The target was the sulfur reduction protein DsrE from Sulfobacillus: MAKLLVLIVSGPNDPAKVKAGLGFSIVSQQSEQVDDVKICFFADGVEVLAPGAIQPFESLIHKVQELGIFTMACQLHAEQKHLDDVIRKEQPTIDLHYVGEDLVKALTEGYQFVSF

The starting binder was a 124-residue nanobody (VHH): QVQLVESGGGLVQAGDSLTLSCAASGRSLSKYYFGWFRQHPGKEREFVASILMRIGKTYYADSVKGRFTISRDDVKNMVYLQMNSLKPEDTAVYYCAATLSIDGLEDPETYAYWGQGTQVTVSS

Co-folded model of the target and the binder:
């Protein structure tokens, strides 16, 4: 059975890739062939979560939340973009932290990584 | 792939409370929605409530809101239906069911896995 970690590295200026990553996560979570799905907003992908950028993705993010898909965002990249406070306030279901060790742990636990 | 075993049914009087249990076993249970359905004699199964195992998000039929509570123990993979203020019209066979699909949680055809059912009888 597959375990999947979806890295969203594309920002809001590439909405097709962001939507593809979120949509694949949703389909995979609902498949018996996939044991677990995790999402990580990484690099420019953290910008997707900002109030001025999130609107095109809100329905997909809502479905991710409704399905209980574990979703994290890189605190370091958010800090570098001055988005950490607003993401923490506006997106409380997204686990904002320094994700480097979590990504290494997922790798050692056999998660397959796919980036968008 | 998912096996479900209900327990806790029985005969009670109107106004009484009763708790049903559903023991789930299988792979990746945390991703599943678990639902309770009931079937009155001669009728089709109707939705009662559902819960997502991982986060505990709940959904209820209007007919049971405020009287019934669905809950789960995601360590023991148990799903519970606490039924309060029982009425004779709650008399039915109650089924536990499981699905991975969020769309159509109130539709029995959405659910791929079913328990054997447990009888609840409420006398007036």
């Amino acid at each position: 059975m597959a375990k999947l970690l979806v890295l969203i590295v594309s920002g809001p200026n590439d909405p097709a890739k962001v939507k593809a990553g979120l949509g694949f996560s949703i389909v995979s979570q609902q498949s018996e062939q996939v044991d677990d799905v995790k999402i990580c907003f990484f690099a420019d992908g953290v910008e997707v979560l900002a109030p001025g950028a999130i609107q095109p993705f809100e329905s997909l993010i809502h479905k991710v939340q409704e399905l209980g898909i574990f979703t994290m965002a890189c605190q370091l990249h958010a800090e570098q973009k001055h988005l950490d406070d607003v993401i923490r306030k506006e997106q409380p279901t997204i686990d904002l932290h320094y994700v480097g060790e979590d990504l290494v742990k997922a790798l050692t636990e056999g998660y397959q990584f796919v980036s968008f | 792939q998912v096996q479900l075993v209900e327990s806790g049914g029985g005969l009670v009087q109107a106004g009484d409370s009763l708790t049903l249990s559903c023991a789930a076993s299988g792979r990746s249970l945390s991703k599943y929605y678990f639902g309770w359905f009931r079937q009155h004699p001669g009728k089709e199964r109707e939705f009662v409530a559902s819960i997502l195992m991982r986060i505990g998000k709940t959904y209820y039929a209007d007919s049971v809101k405020g009287r019934f509570t669905i809950s789960r123990d995601d360590v023991k993979n148990m799903v519970y239906l606490q039924m309060n203020s029982l009425k004779p019209e709650d008399t039915a066979v109650y089924y536990c069911a499981a699905t991975l699909s969020i769309d159509g949680l109130e539709d029995p055809e959405t659910y791929a896995y079913w328990g054997q059912g447990t009888q609840v009888t409420v006398s007036s």

Numbering is sequential along each chain and follows no antibody scheme. The site comprised target M1, the stretch from S28 to D36, and a helix end and loop spanning K63 to F70. It offered acidic side chains, exposed backbone and a hydrophobic foothold at L67. All structures and binding effects here were computed, and would need experiments to confirm them.

## Round 1: R27L and Y33K

The model suggested that R27L with Y33K left affinity far lower than at the start. Binder R27 in CDR1 had rested against target M1 and formed a salt bridge with D35, while binder Y33 had hydrogen-bonded to the backbone of target E66. Leucine cannot make that salt bridge, but the variant had no reliable pose, and the effects of the swaps could not be separated.

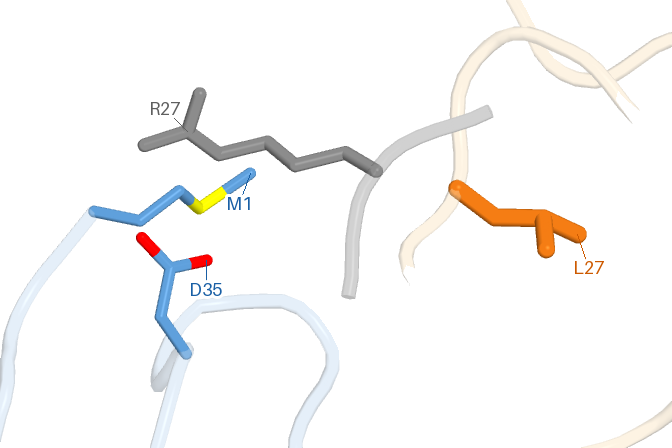
R27L beside target M1 and D35, with the old side chain gray, the new one orange and target residues blue. Here and below, any dashes link polar atoms that lie close in one sampled model; the text counts only contacts that most of the models share.

## Round 2: L52V

The binder was modified through L52V, and its predicted affinity fell sharply. Binder L52 in CDR2 had lain against target L67. Valine is also hydrophobic but is shorter and branches nearer the backbone, so it may have filled the space poorly. No dependable complex emerged to check this against.

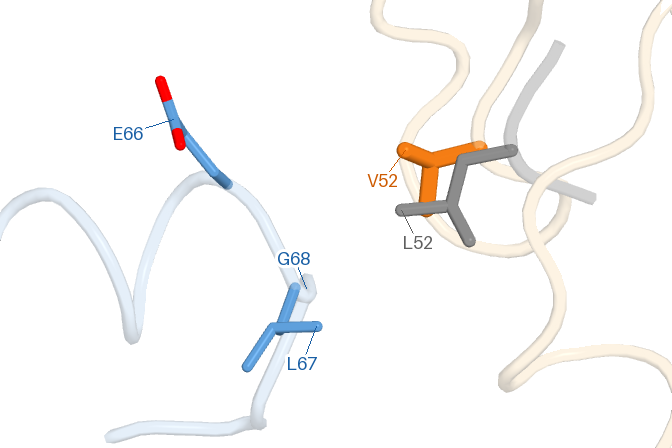
L52V near target E66, L67 and G68.

## Round 3: Y32E and R54H

With Y32E and R54H, the complex was expected to be far less stable. Binder Y32 had hydrogen-bonded to target E32, and binder R54 had paired with target D36 while bonding to the G68 backbone. The variant could not be placed with confidence. Glutamate would bring like charges together, and histidine is shorter than arginine and mostly neutral, so either could have hurt.

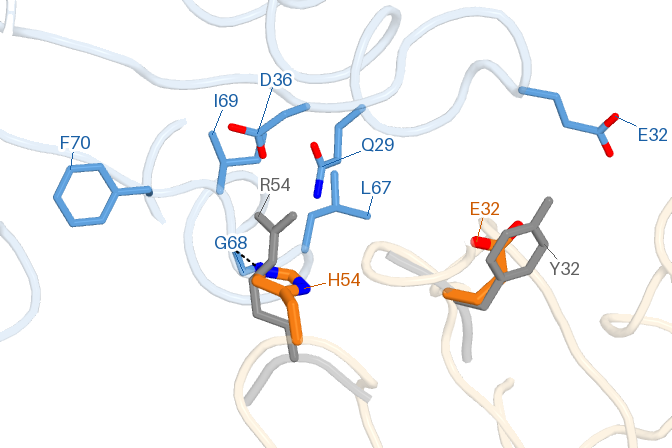
Y32E and R54H with target residues including E32, D36 and G68.

## Round 4: I55Q and D103Q

I55Q and D103Q yielded a binder predicted to grip far less firmly than the working design. Binder I55 had covered target G68, and binder D103 in CDR3 had formed a salt bridge with target K63. The swaps made a nonpolar contact polar and removed a complementary charge. The resulting pose was uncertain, as was each swap's share of the loss.

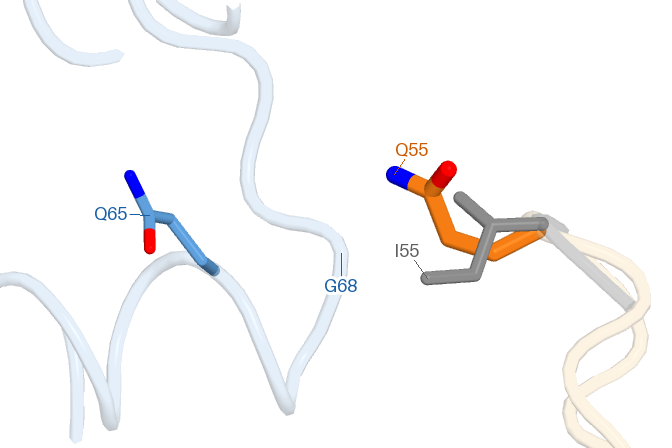
I55Q beside target Q65 and G68.

## Round 5: Y33K and R54Q

Modelling indicated that Y33K with R54Q left affinity much lower. Binder Y33 had bonded to the target's E66 backbone, and binder R54 to target D36 and the G68 backbone. No credible pose remained. Glutamine lacks arginine's charge and lysine lacks tyrosine's flat ring, both plausible costs, though neither was tested alone.

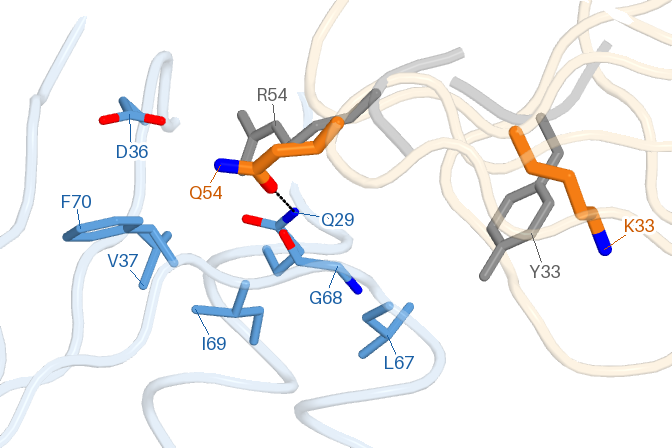
Y33K and R54Q with target residues including D36, L67 and G68.

## Round 6: L52K

L52K was introduced, and computed affinity dropped steeply. The contact between binder L52 and target L67 had been hydrophobic, and the lysine variant found no convincing placement. Shielding a charge from water is costly, which may explain why lysine suited this spot poorly.

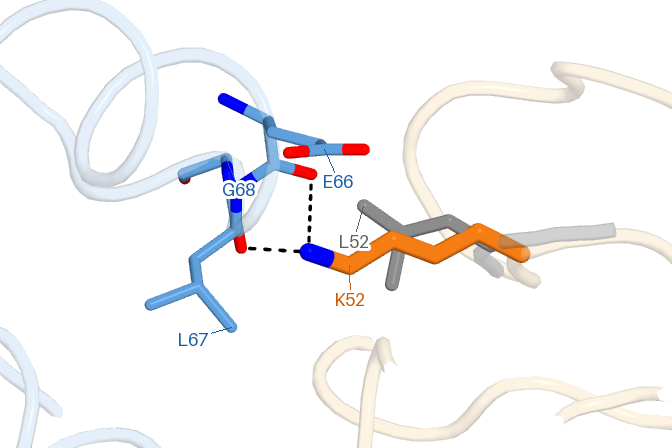
L52K near target E66, L67 and G68.

## Round 7: Y113E

Once the binder acquired Y113E, the modelled complex was less stable. Binder Y113 in CDR3 had both leaned on target E32 and hydrogen-bonded to it. Glutamate instead put a negative charge close to that acid, and binder Y32 lost its bond to it too. Repulsion was the likely cause, and the starting sequence remained the working design.

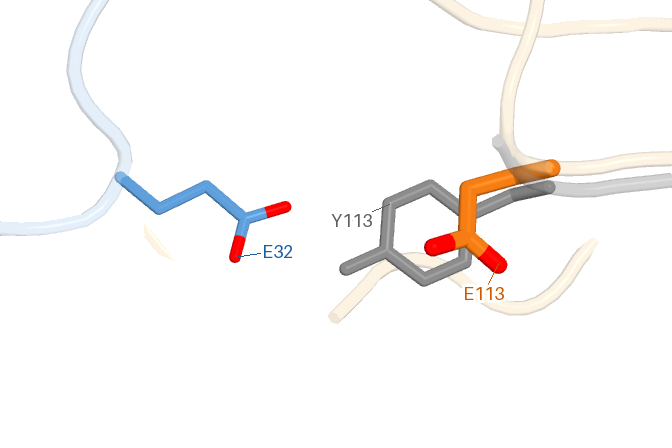
Y113E beside target E32.

## Round 8: I55F

I55F gave a binder predicted to hold the target more firmly than the working design did. Phenylalanine sat against target G68, as isoleucine had, and a ring can lie well on the backbone that glycine leaves exposed. However, binder L52 slipped off target L67, and binder I102 lost its backbone hydrogen bond to target Q30, so the contacts did not explain the gain. I55F was carried forward.

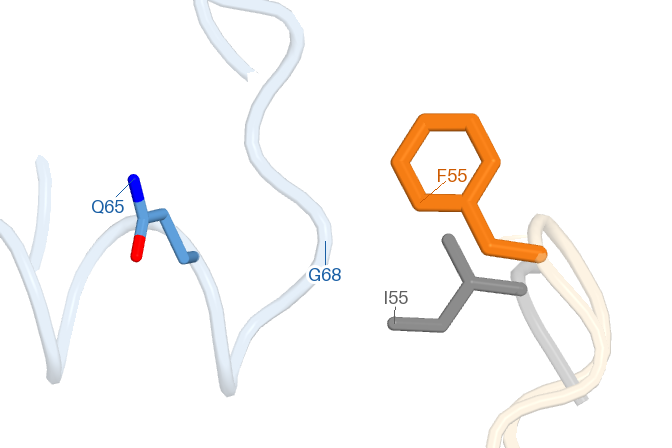
I55F beside target Q65 and G68.

## Round 9: R27L

The model suggested that R27L alone left affinity far below that of the working design. Arginine had supplied contact with target M1 and a salt bridge to D35, and without it the pose was unresolved. Leucine could in principle still touch methionine, so the loss probably reflected arginine's charge and reach. This swap may have been enough to account for round 1.

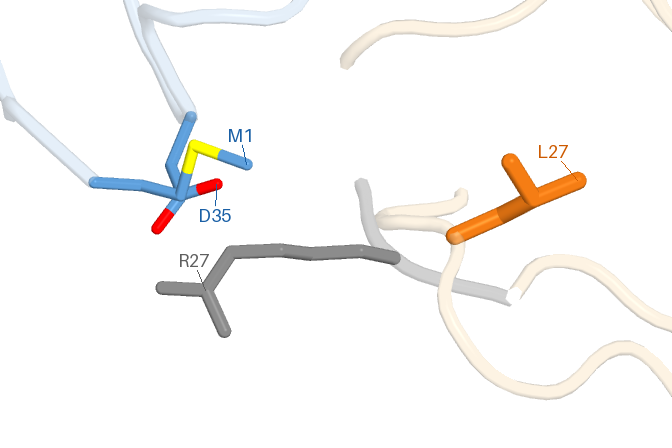
R27L beside target M1 and D35.

## Round 10: D103W

The binder was altered by D103W, and its predicted affinity fell a long way. A small acid that had paired with target K63 became a bulky neutral ring, and no trustworthy pose was found. Lost charge pairing, crowding or both could have been responsible.

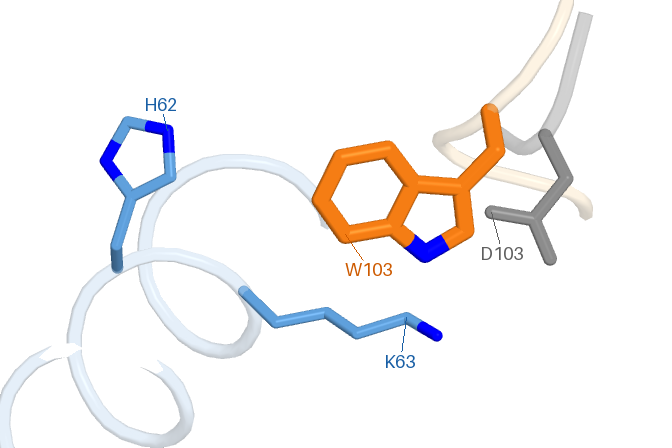
D103W near target H62 and K63, with the variant laid onto the earlier design's pose.

## Round 11: K31I and D103S

With K31I and D103S in place, the complex was expected to be much less stable. Binder K31 had lain along target Q29 and hydrogen-bonded to the backbone of Q29, S31 and V34, while binder D103 had paired with target K63. The variant docked differently, with its I31 against target A50 and L83 and its S103 only grazing target K89 and E90. Removing polar anchors from both sides of the site probably cost the binder its orientation.

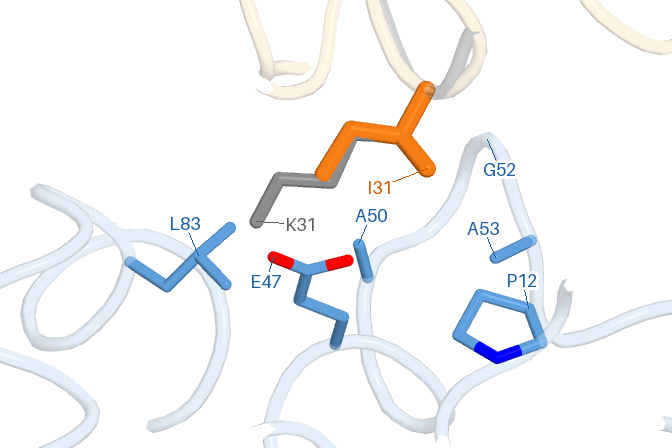
K31I near target A50 and L83, with the earlier binder laid onto the variant's pose.

## Round 12: L100F and I102L

L100F and I102L produced a binder computed to grip far less firmly than the working design. Binder F100 kept leucine's contacts with target Q30 and E32 and added S31. Binder L102 still met target E66 and L67 but no longer reached K63. Target E32 also lost its hydrogen bond from binder Y32 and its packing with binder Y113. The changed CDR3 shapes may have disturbed their neighbours, even though both swaps were hydrophobic.

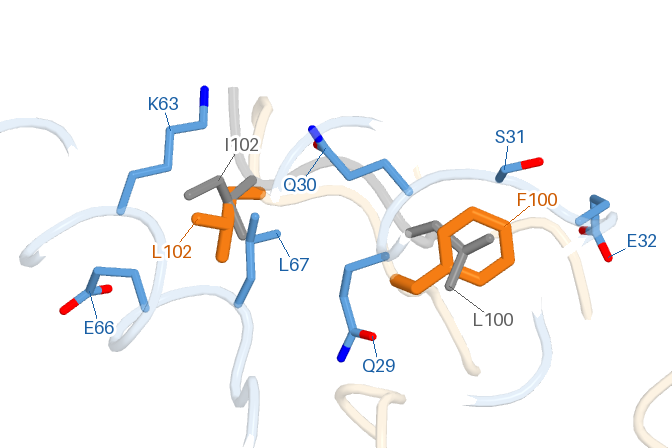
L100F and I102L with target Q29 to E32, K63, E66 and L67.

## Round 13: L52K

According to the model, L52K, now made alongside F55, left affinity far lower. In this working design binder L52 only brushed target E66, L67 and G68, yet lysine again gave no reliable pose. With so little direct contact to lose, the trouble may have lain in fitting a charge there or in maintaining the shape of CDR2.

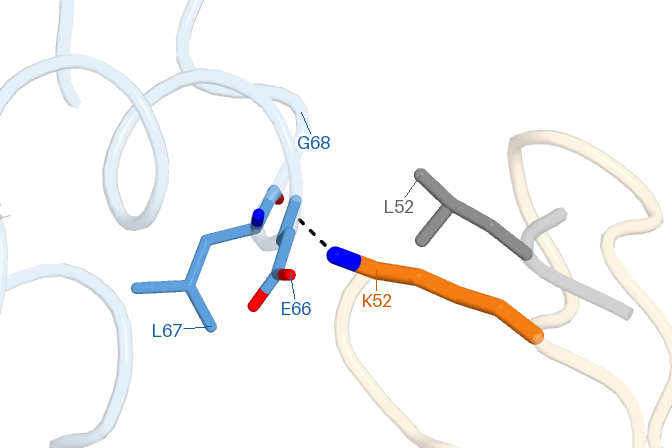
L52K beside target E66, L67 and G68.

## Round 14: Y33F and S101L

The binder was modified through Y33F and S101L, and its predicted affinity rose. Binder F33 gave up tyrosine's hydrogen bond to the target's E66 backbone and settled against target L67. Binder L101 rested on target Q30, which serine had scarcely reached, and binder I102 regained its backbone bond to Q30. Added nonpolar contact plausibly helped, although neither swap could be credited alone. Both joined F55 in the working design.

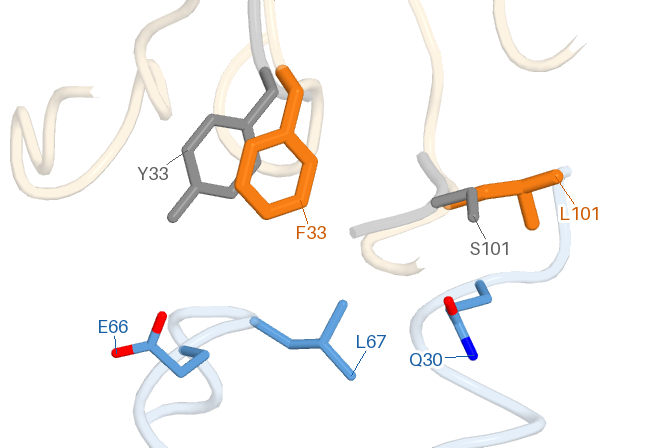
Y33F and S101L with target Q30, E66 and L67.

## Round 15: I102V

After I102V, the modelled complex was about as stable as before. Valine kept isoleucine's contacts with target K63, E66 and L67. The backbone bond to target Q30 disappeared, and binder D103 came near the like charge of target E66, with no clear net penalty. The preserved packing may have mattered most. The working design kept I102.

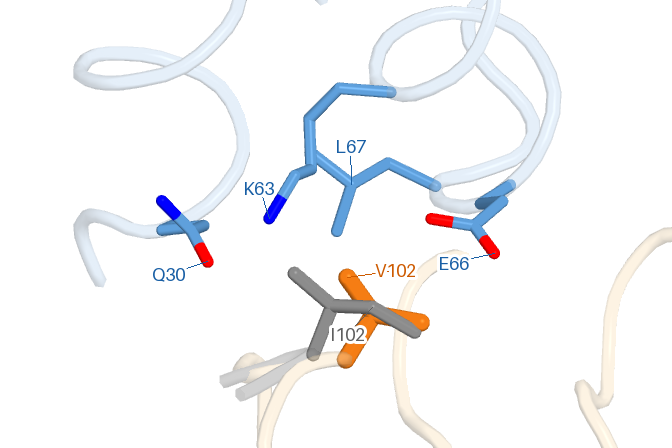
I102V with target Q30, K63, E66 and L67.

## Round 16: Y32W and L101Y

Y32W and L101Y yielded a binder expected to grip about as firmly as the working design. Binder W32 lay against target E32 in place of tyrosine's hydrogen bond, and binder Y101 covered target Q30 as leucine had. Binder I102 lost its backbone bond to Q30. Both positions appeared to have room for larger rings, at least in combination, but the swaps were not kept.

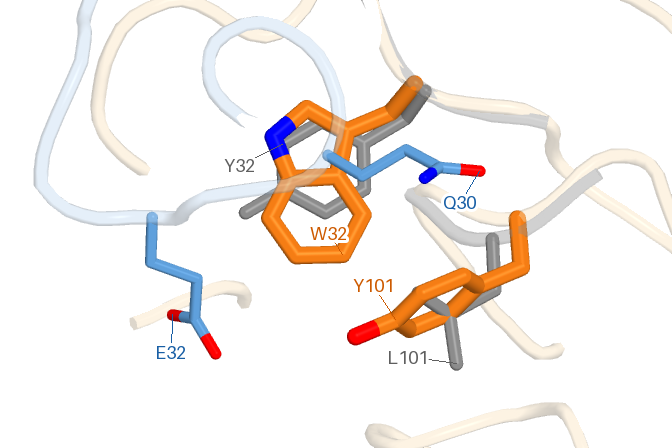
Y32W and L101Y beside target Q30 and E32.

## Round 17: F55T

The model suggested that F55T left affinity higher than before. Threonine only skimmed target G68, where phenylalanine had made close contact, but binder L52 returned to target L67. The smaller residue may have let CDR2 settle nearer that leucine. Since the larger phenylalanine had also helped in an earlier background, size alone did not explain this position. T55 was carried forward.

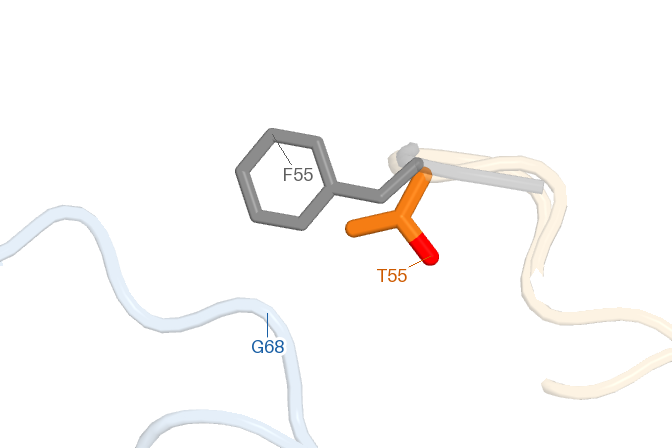
F55T beside target G68.

## Round 18: Y59A

Y59A was introduced, and computed affinity held roughly steady. Binder Y59 had hydrogen-bonded to target E66 at the start but hardly touched it in the working design, and alanine made no lasting target contact. There was apparently little left to lose. The swap was not adopted.

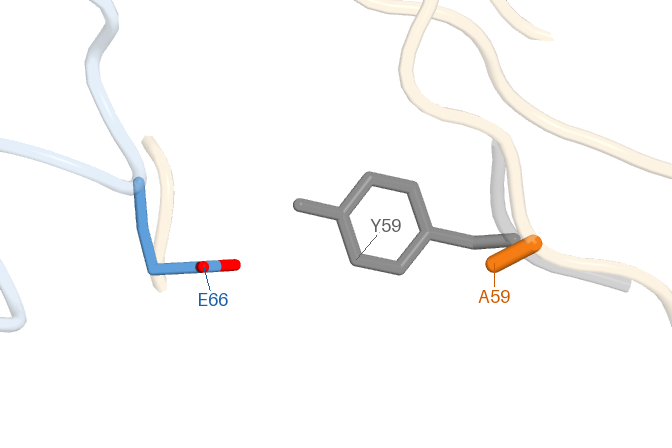
Y59A beside target E66.

## The final design

The best design came from round 17 and carried Y33F, I55T and S101L relative to the start: QVQLVESGGGLVQAGDSLTLSCAASGRSLSKYFFGWFRQHPGKEREFVASILMRTGKTYYADSVKGRFTISRDDVKNMVYLQMNSLKPEDTAVYYCAATLLIDGLEDPETYAYWGQGTQVTVSS

It was predicted to bind far better than the starting nanobody, and its interface was modelled with confidence. The original salt bridges remained, and binder K57, itself unchanged, now paired with target E66.

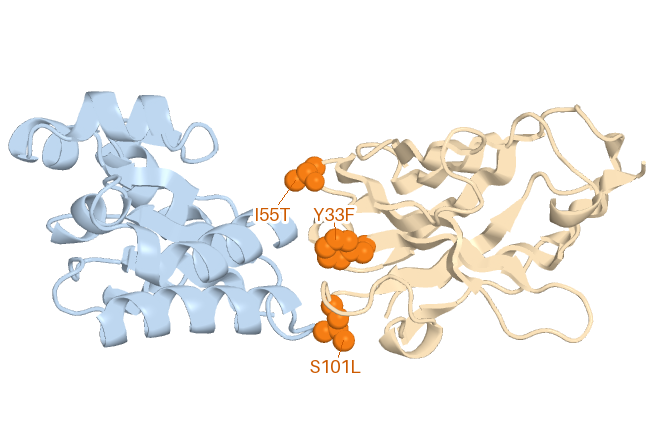
The whole final complex, with the target pale blue, the binder pale orange and side chains that differ from the start as orange spheres.

## What the target wanted from a binder

The predictions favored complementary charges around the site: binder R27 at target D35, R54 at D36, K57 at E66 and D103 at K63, with binder K31 bonding to exposed target backbone. Single swaps supported R27 and D103. Binder K31 and R54 were changed only in pairs, and K57 was untested. Target E32 was best met by neutral aromatics at binder positions 32 and 113.

Among these polar anchors, the predictions favored well-fitted hydrophobic side chains: binder F33, L52 and I102 around target L67, and binder L100 and L101 at target Q30. Valine was tolerated at binder position 102 and alanine at 59. Threonine did best at 55 in the final background, despite making little contact.

The changes to avoid, by these predictions, were leucine at binder position 27, valine or lysine at 52, tryptophan at 103, the combination of L100F and I102L, and an acid facing target E32.